The target was a PARP-type domain-containing protein from Hoylesella, or possibly just one domain of it, and the binder was an antibody Fv.

Target sequence: MKAINNKIVRARKPHHCDFCGCKIEKGAMYNLQFNKDGGDVWSNREHLECFELTSIIEFGDYDGITEQLFCEAIQDYIYKNHYDENLDDISDEWQKLNRYEASKRILQELNEAGVKHLKLSI

Starting Fv: VH: QVQLQQPGAELVKPGASVRLSCKASGYSFLLHKMYWVRQRPGQGLQSIGGISIVLGTANFNERFKTKATLTVDKSSSIAYLQLNSLTSEDSAVYYCTREGFPRSKSFLDYWGQGTLVTVSA VL: DIQMTQTTSSLSASLGDRVTISCRASQDISNYLNWYQQKPDGTVKLLIYYTNNLGSGVSSRFSGSGSGTDYSLTIKNLEQEDIATYFCQQGYKYPWTFGGGTKLEIK

A model of the two together, with the target as the first chain:
């Protein structure tokens, strides 16, 4: 799969992010990505934060980033970095976040740490 | 058509602060992280820091953590570098430069012309 | 920080020549190696990104190669406009670090 164009668009109605699966609210700015694979052409809609996060997380040899793959990567990051031994699970703070909120926090953490190339075991 | 416009020069006194601007045009400002790089006279290039335009969050070369602050004005498409407590060692050309696509390859595809900062009494 | 070394600080060659500029990283940088041209007036331009990809609008006279810690930039058929200083830069781990530069002069 190859992205041939990216364009910032304001949502005129609610959409869903093709990475995190969460709602893109009416009025929000998002990335409209135009893609091509063989003879097929299609578009994806992505939160700007989720799109930026895909530039840091390396998804291995997959041919495109599906919602399932993206969400597994987010979950793997959270379990590796925000495990609470007292709960034997991820921390309460992280358990309460939807995938979009989690993606934003992960992106902030990675940016502050200067991490540009993150490999996850997924 | 991509342009990063910087003022040509700034003359400042020791101990003062300065805020350098980088006006972006010809591209989607929110899609490209912005970096700042310094070049002292006769020297090589040294990273200062970078900023995610979407989040407004910055990361810094450790050497500049207390010297520099990065901000953006999304509505005007301007990135700012503030330098504090200037000394003559801060006299240099300061470049803004943006991250190119694909962002996963981590390279700097367009550069401003640089602002020459001169710190003198 | 990852140190980038360009052992040749200046290089002299003739119009039409082929030159190669070397760059070494202090650790494996997994092909995250970029090349920039700085003209005498201070203008900086991307030449090569991720070891061997040409920047937008860059002449195919420029090419890059390498892997691991050792990388090079090759310029074919030197022209007068190639008078510049050439910097390598690693994009593997922040902070981005640059080589010391190689100044190209044409006889």
């Amino acid at each position: 799969m190859k992205a041939i164009n990216n364009k910032i668009v304001r949502a005129r109605k609610p959409h869903h992010c093709d990475f995190c699966g969460c709602k893109i609210e009416k009025g929000a700015m998002y990335n409209l990505q135009f893609n091509k694979d063989g003879g097929d052409v299609w578009s994806n809609r992505e939160h700007l934060e989720c799109f930026e996060l895909t530039s840091i997380i390396e998804f291995g040899d997959y041919d495109g980033i599906t919602e399932q793959l993206f969400c597994e990567a987010i979950q793997d990051y959270i379990y590796k970095n925000h495990y609470d031994e007292n709960l034997d699970d991820i921390s309460d703070e992280w358990q309460k976040l939807n995938r979009y909120e989690a993606s934003k926090r992960i992106l902030q953490e990675l940016n502050e740490a200067g991490v540009k190339h993150l490999k996850l075991s997924i | 058509q991509v342009q990063l416009q910087q003022p040509g020069a700034e003359l400042v006194k020791p101990g003062a602060s300065v805020r350098l601007s980088c006006k972006a045009s010809g591209y989607s400002f929110l899609l490209h992280k912005m970096y700042w790089v310094r070049q002292r006279p006769g020297q090589g290039l040294q990273s200062i820091g970078g900023i995610s335009i979407v989040l407004g969050t910055a990361n810094f070369n450790e050497r500049f953590k207390t010297k520099a602050t990065l901000t953006v004005d999304k509505s005007s498409s301007i990135a700012y570098l503030q330098l504090n407590s200037l000394t003559s060692e801060d006299s240099a050309v300061y470049y803004c430069t943006r991250e190119g696509f694909p962002r996963s390859k981590s390279f700097l595809d367009y550069w401003g012309q640089g602002t020459l900062v001169t710190v003198s009494a | 920080d990852i140190q980038m070394t360009q052992t040749t600080s200046s290089l002299s060659a003739s119009l039409g020549d082929r030159v190669t500029i070397s760059c070494r990283a202090s650790q494996d940088i997994s092909n995250y190696l970029n090349w920039y041209q700085q003209k005498p007036d201070g203008t900086v331009k991307l030449l090569i990104y991720y070891t061997n990809n040409l920047g937008s609008g860059v002449s195919s006279r420029f090419s890059g190669s390498g892997s691991g810690t050792d990388y090079s930039l090759t310029i074919k058929n030197l022209e007068q406009e190639d008078i510049a200083t050439y910097f390598c830069q690693q994009g593997y781990k922040y902070p981005w670090t640059f080589g010391g530069g190689t100044k190209l002069e044409i006889k």

The site spanned a strand carrying N6 and I8, a helical stretch from L48 to S55, another from L107 to E112, and a loop bearing G114, K116 and H117. Numbering runs sequentially along each chain, and antibody residues are marked heavy-chain or light-chain to distinguish them from the target's. All the structures and binding effects here were computed rather than measured, and could be mistaken.

The first candidate was heavy-chain S106N, in CDR-H3, where the serine hydrogen-bonded to the target's H117. The computed call was that binding went sharply down from the starting design. The model could not place the complex reliably, so there were no new contacts to read. Perhaps the longer amide did not fit where the small hydroxyl had.

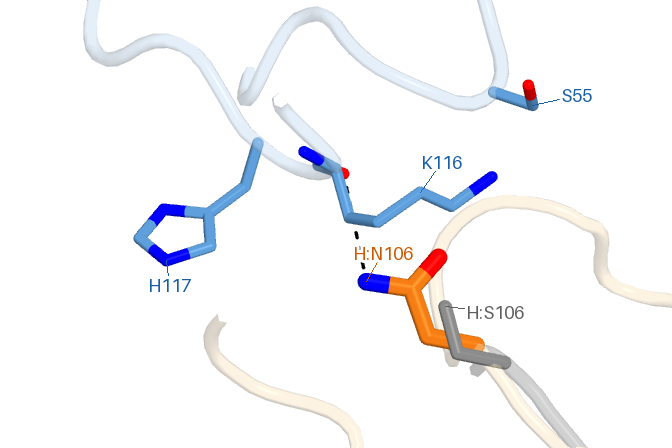
Heavy-chain S106N near the target's S55, K116 and H117, with the old side chain gray, the new one orange and target residues blue. Throughout, dashed lines are the polar contacts of just the one model drawn; some don't hold up in repeat predictions, and the text doesn't count them.

Heavy-chain S104W replaced a serine that lay against the target's S55. When it was introduced into the running best, still the starting design, predicted binding was greatly weakened. The tryptophan also met S55, but heavy-chain R103 lost its hydrogen bond to the backbone of the target's F51. The big indole may have disturbed the loop without finding a new partner.

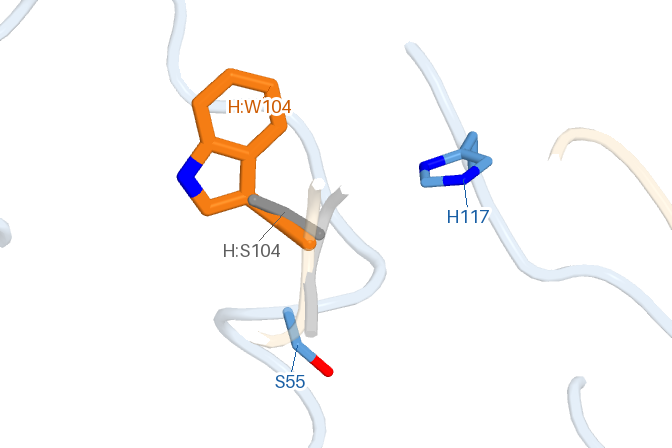
Heavy-chain S104W with the target's S55 and H117.

Heavy-chain P102D changed a CDR-H3 proline that had no lasting contact with the target. This variant was predicted to bind more favorably than the running best, and it was carried forward. The aspartate had no lasting contact either, but its surroundings changed. Heavy-chain K33 reached the target's E52 and N111, and heavy-chain L31 reached N31, while heavy-chain R103 let go of F51 and heavy-chain S104 left S55. The benefit was probably indirect, with removal of the proline letting the loop settle differently.

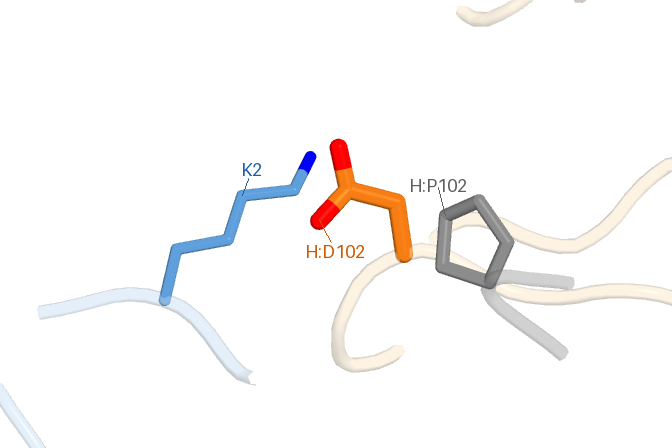
Heavy-chain P102D with the target's K2.

Heavy-chain F101H altered a ring that rested on the target's F51 and S55. The prediction was that binding would stay about the same. Histidine kept S55 but lost F51, and heavy-chain N59 gained a hydrogen bond to the backbone of the target's E112. Either these changes offset each other, or the contact between the two phenyl rings was worth little.

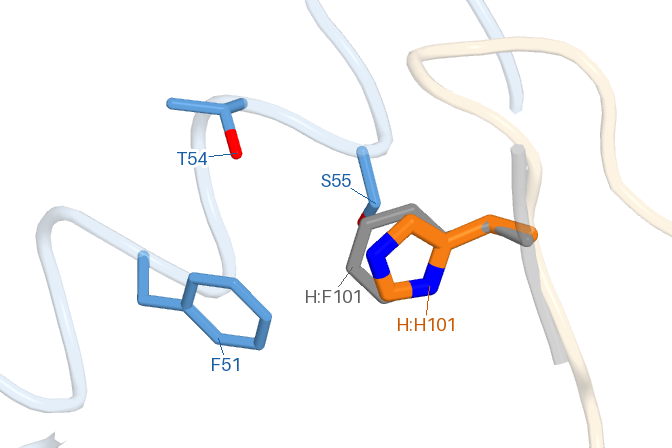
Heavy-chain F101H with the target's F51, T54 and S55.

Heavy-chain V54L lengthened a CDR-H2 side chain lying against the target's L48 and E49. The takeaway was that modelled binding held steady, and the swap was set aside. Leucine touched the same two residues, while a few contacts elsewhere dropped away. This patch apparently accepted either aliphatic side chain.

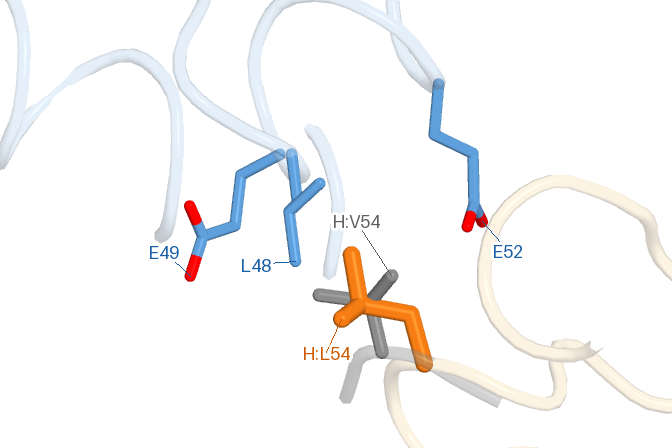
Heavy-chain V54L with the target's L48, E49 and E52.

The next candidate combined heavy-chain K33Y and F101H. The lysine touched the target's E52 and hydrogen-bonded to N111, but sat near the like charge of K116; the phenylalanine met F51 and S55. For predicted binding, the pair was neutral. Tyrosine lay against E52 and N111 and hydrogen-bonded to both, while histidine again kept only S55. Since F101H alone had been neutral, tyrosine seemed a fair substitute for lysine, though removing the charge clash brought no evident gain.

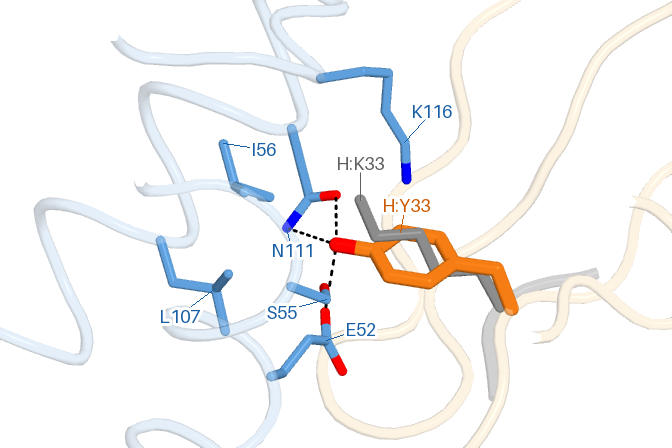
Heavy-chain K33Y with the target's E52, N111 and K116.

Heavy-chain S52H and S104H came together. The first serine hydrogen-bonded to the target's E52, and the second now bonded through its backbone to H117. The computed call was flat. Heavy-chain H52 only grazed E52, whereas heavy-chain H104 hydrogen-bonded to the backbone of the target's T54 and S55. The Fv shifted, giving heavy-chain K33 a salt bridge with E52 but costing CDR-H1 contacts with I8, L48 and N31. Gains and losses may have balanced, and neither swap could be judged separately.

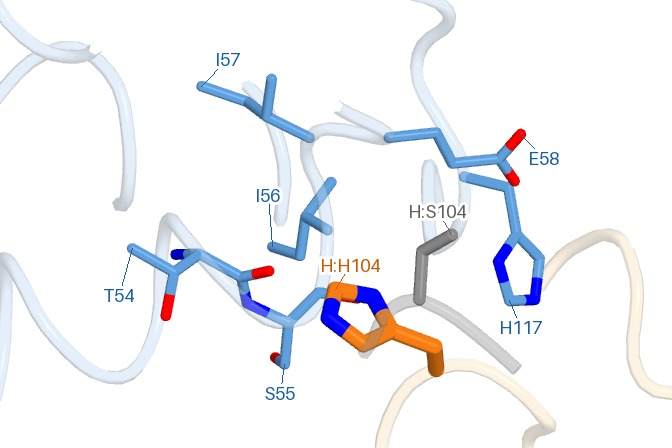
Heavy-chain S104H with the target's T54, S55 and H117.

Heavy-chain S52R was paired with heavy-chain R103Y. The serine bonded to the target's E52, and the arginine to the backbone of Y62. With both introduced into the running best, modelled binding was much weaker. The new arginine formed a salt bridge with E52 and a hydrogen bond to N111, but approached the positive K116, and the tyrosine lay on S55. The Fv moved and shed the same CDR-H1 contacts as in the previous candidate, so that loss alone could not explain the drop. Charge repulsion or the missing backbone bond may have contributed.

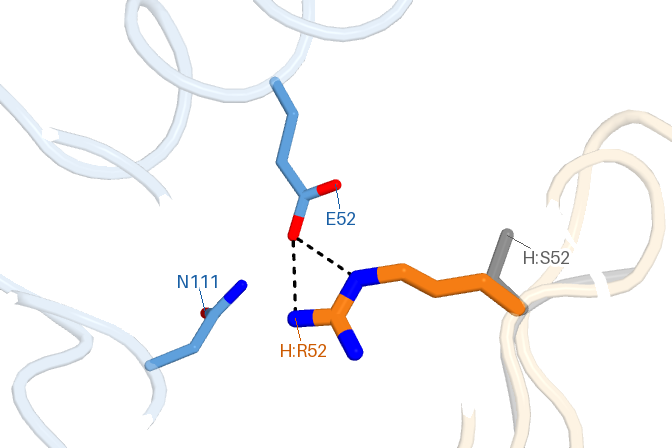
Heavy-chain S52R with the target's E52 and N111, the old binder laid onto the new pose.

Heavy-chain E99H replaced the glutamate that formed a salt bridge with the target's K116. In simulations of the complex, the variant was predicted to bind less favorably than the running best. Histidine only brushed S55, and a new hydrogen bond from light-chain Y32 to the target's H117 did not compensate. The likely cost was leaving K116 without its countercharge.

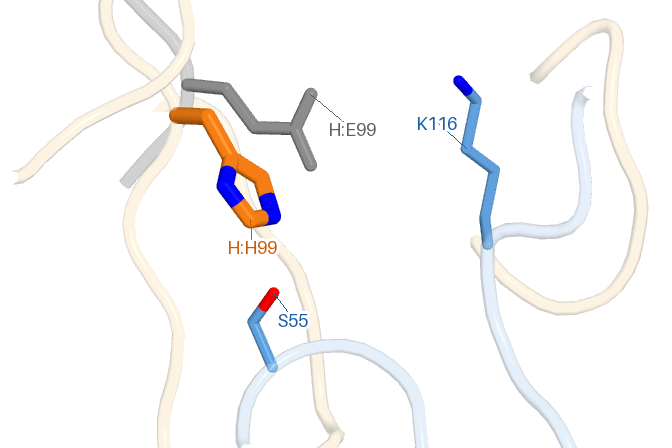
Heavy-chain E99H with the target's S55 and K116.

Light-chain Y94N shrank a CDR-L3 residue that lay across the target's G114 and K116. Binding was predicted to improve, and this became the running best, alongside heavy-chain P102D. Asparagine kept only G114, and heavy-chain K33 lost its bond to the target's N111. The contacts did not explain the gain, although a small polar residue may simply have sat more easily against this loop.

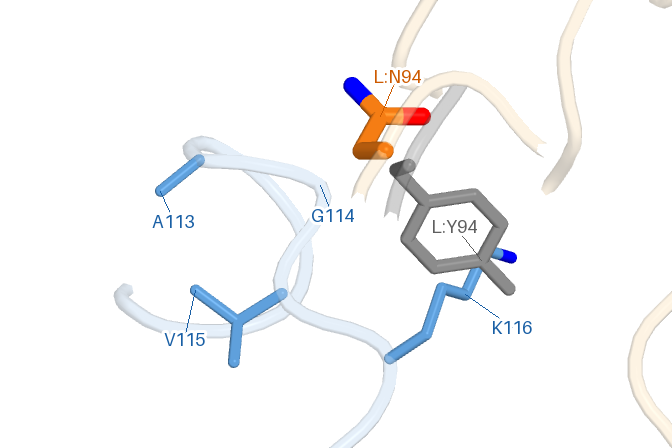
Light-chain Y94N with the target's G114 and K116.

Heavy-chain S28A removed the hydroxyl from a CDR-H1 serine touching the target's I8. The takeaway was that computed binding held steady, so the serine stayed. Alanine met I8 as well, which suggested that the hydroxyl added little against a hydrocarbon partner.

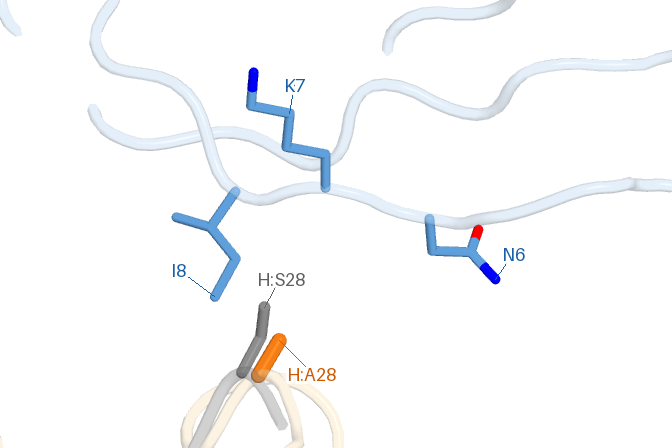
Heavy-chain S28A with the target's N6, K7 and I8.

Heavy-chain L30Y and L31Y changed neighboring leucines. The first touched the target's I8 and L48, and the second nestled among N6, I8, N31 and F51. For predicted binding, the pair was detrimental. The tyrosines kept all those partners, and heavy-chain Y31 added hydrogen bonds to the target's N31 and the backbone of K7 and I8. However, heavy-chain S28 came off I8 and heavy-chain K33 came off E52. The rings may have crowded CDR-H1 enough to outweigh the extra bonds.

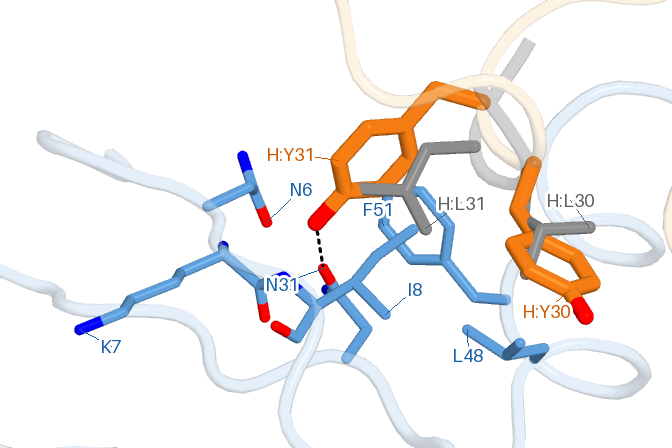
Heavy-chain L30Y and L31Y with the target's K7, I8, N31, L48 and F51.

Heavy-chain S104P replaced the serine, which by then lay against the target's I56 and E58. The computed call was that binding went down. Proline kept only E58, and heavy-chain L31 lost the target's N6, although heavy-chain R103 picked up T54. Proline restricts the backbone and has no amide hydrogen to donate, either of which could have hindered the loop's fit.

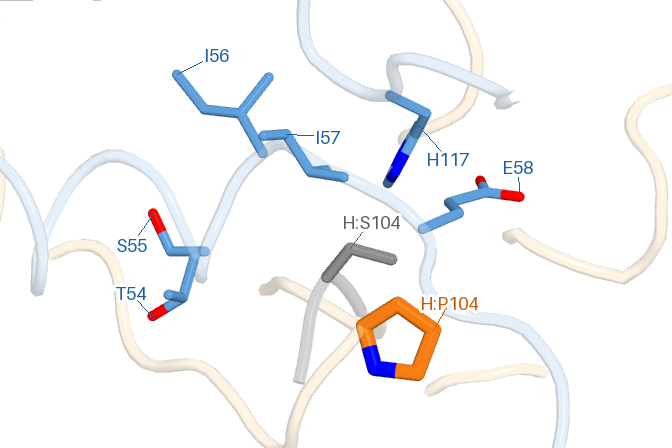
Heavy-chain S104P with the target's I56, E58 and H117.

Heavy-chain L31F changed just the leucine among the target's N6, I8, N31 and F51. When it was introduced into the running best, predicted binding was weakened. Phenylalanine kept all four and added K7, and several heavy-chain hydrogen bonds to the target's N111 appeared, while contacts with E112 and I56 were lost. These changes offered no clear explanation, but together with the tyrosine candidate, the result suggested that leucine's shape suited this spot better than a flat ring.

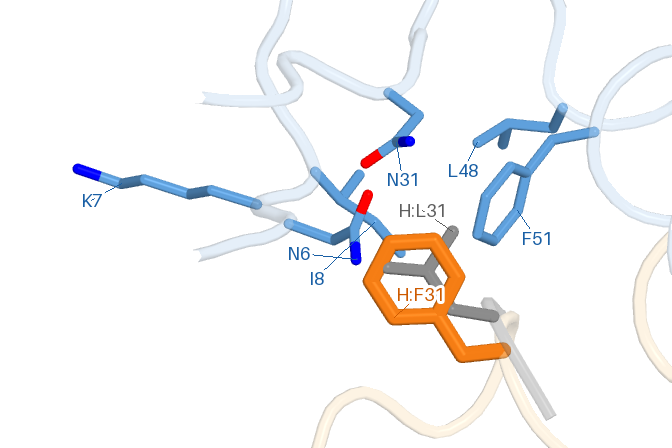
Heavy-chain L31F with the target's N6, K7, I8, N31 and F51.

Heavy-chain V54L returned with heavy-chain F101L. The valine touched the target's L48 and E49, and the phenylalanine F51 and S55. This variant's computed binding was more favorable than that of the running best, and both swaps were kept. Heavy-chain L54 held the same partners, while heavy-chain L101 kept F51 and traded S55 for N6. Heavy-chain Y35 and N59 gained hydrogen bonds to the target's K116, though heavy-chain D102 neared the like charge of D61. The earlier neutral result for V54L pointed toward F101L, perhaps through a snugger fit beside F51, but that swap was never tried alone and the background had changed.

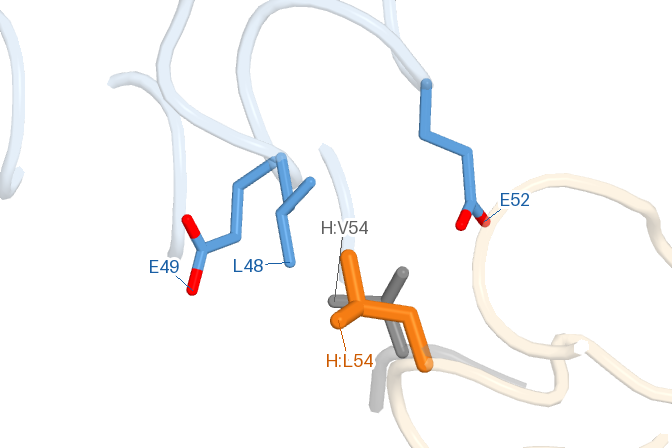
Heavy-chain V54L with the target's L48, E49 and E52.

Heavy-chain T57L replaced a threonine that hydrogen-bonded to the target's Q108 and touched N111 and E112. The prediction was that binding would weaken severely. Leucine still met Q108 and N111, but lost the hydrogen bond and E112. Farther off, heavy-chain L101 left the target's N6 and heavy-chain R103 lost its bond to the backbone of D63. A larger, greasy side chain was probably a poor match for this polar helix face.

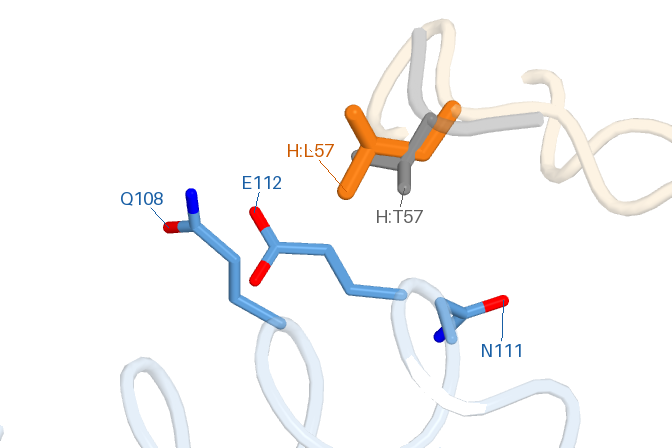
Heavy-chain T57L with the target's Q108, N111 and E112.

Heavy-chain K33D reversed the charge of the lysine lying against the target's E52. The takeaway was that modelled binding deteriorated badly. Aspartate put a negative charge beside E52, and the Fv shifted. Heavy-chain R103 took up a salt bridge with E52, but CDR-H1 lost contacts with I8, N31 and F51. Since uncharged tyrosine had been tolerated here, repulsion was a likelier cause than loss of the positive charge.

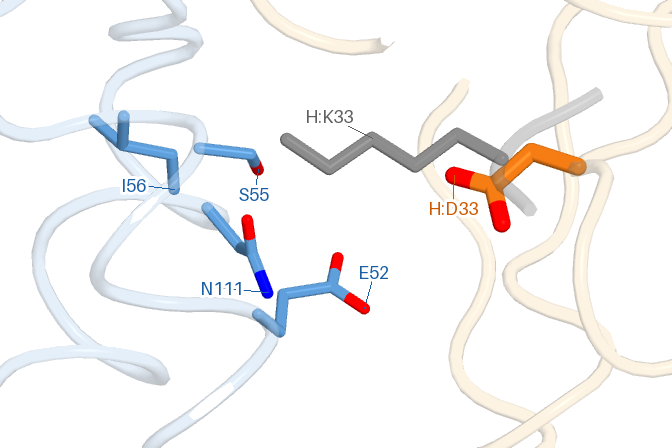
Heavy-chain K33D with the target's E52, S55 and N111.

The best design overall carried heavy-chain V54L, F101L and P102D with light-chain Y94N. It was predicted to bind far better than the start, with a confidently modelled interface.

Final Fv: VH: QVQLQQPGAELVKPGASVRLSCKASGYSFLLHKMYWVRQRPGQGLQSIGGISILLGTANFNERFKTKATLTVDKSSSIAYLQLNSLTSEDSAVYYCTREGLDRSKSFLDYWGQGTLVTVSA VL: DIQMTQTTSSLSASLGDRVTISCRASQDISNYLNWYQQKPDGTVKLLIYYTNNLGSGVSSRFSGSGSGTDYSLTIKNLEQEDIATYFCQQGYKNPWTFGGGTKLEIK

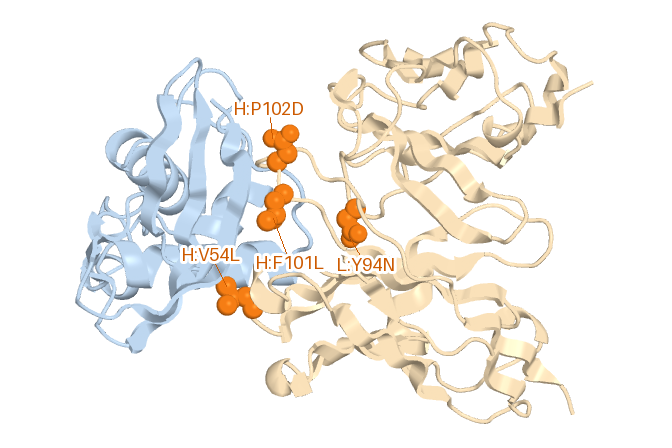
The final complex, with the target pale blue, the binder pale orange and the side chains that differ from the start as orange spheres.

Against this target, the predictions favored aliphatic side chains on the patch around I8, L48 and F51. That meant leucine at heavy-chain 31, valine or leucine at heavy-chain 54 and, with less certainty, leucine at heavy-chain 101. The rest of the site favored well-matched polar groups: serine at heavy-chain 52 for the target's E52, with lysine or tyrosine at heavy-chain 33 beside it, threonine at heavy-chain 57 for Q108, and serine at heavy-chain 106 for H117. Glutamate was preferred at heavy-chain 99, although its salt bridge to K116 was not evident in the final model. Asparagine beat tyrosine at light-chain 94, and aspartate beat proline at heavy-chain 102, apparently by acting on the loop.

The predictions argued against an acid facing the target's E52, an aromatic ring at heavy-chain 31, leucine at heavy-chain 57, asparagine at heavy-chain 106, and tryptophan or proline at heavy-chain 104. Extra contacts alone were a poor guide to predicted binding, so each swap had to be read together with what it changed across the rest of the interface.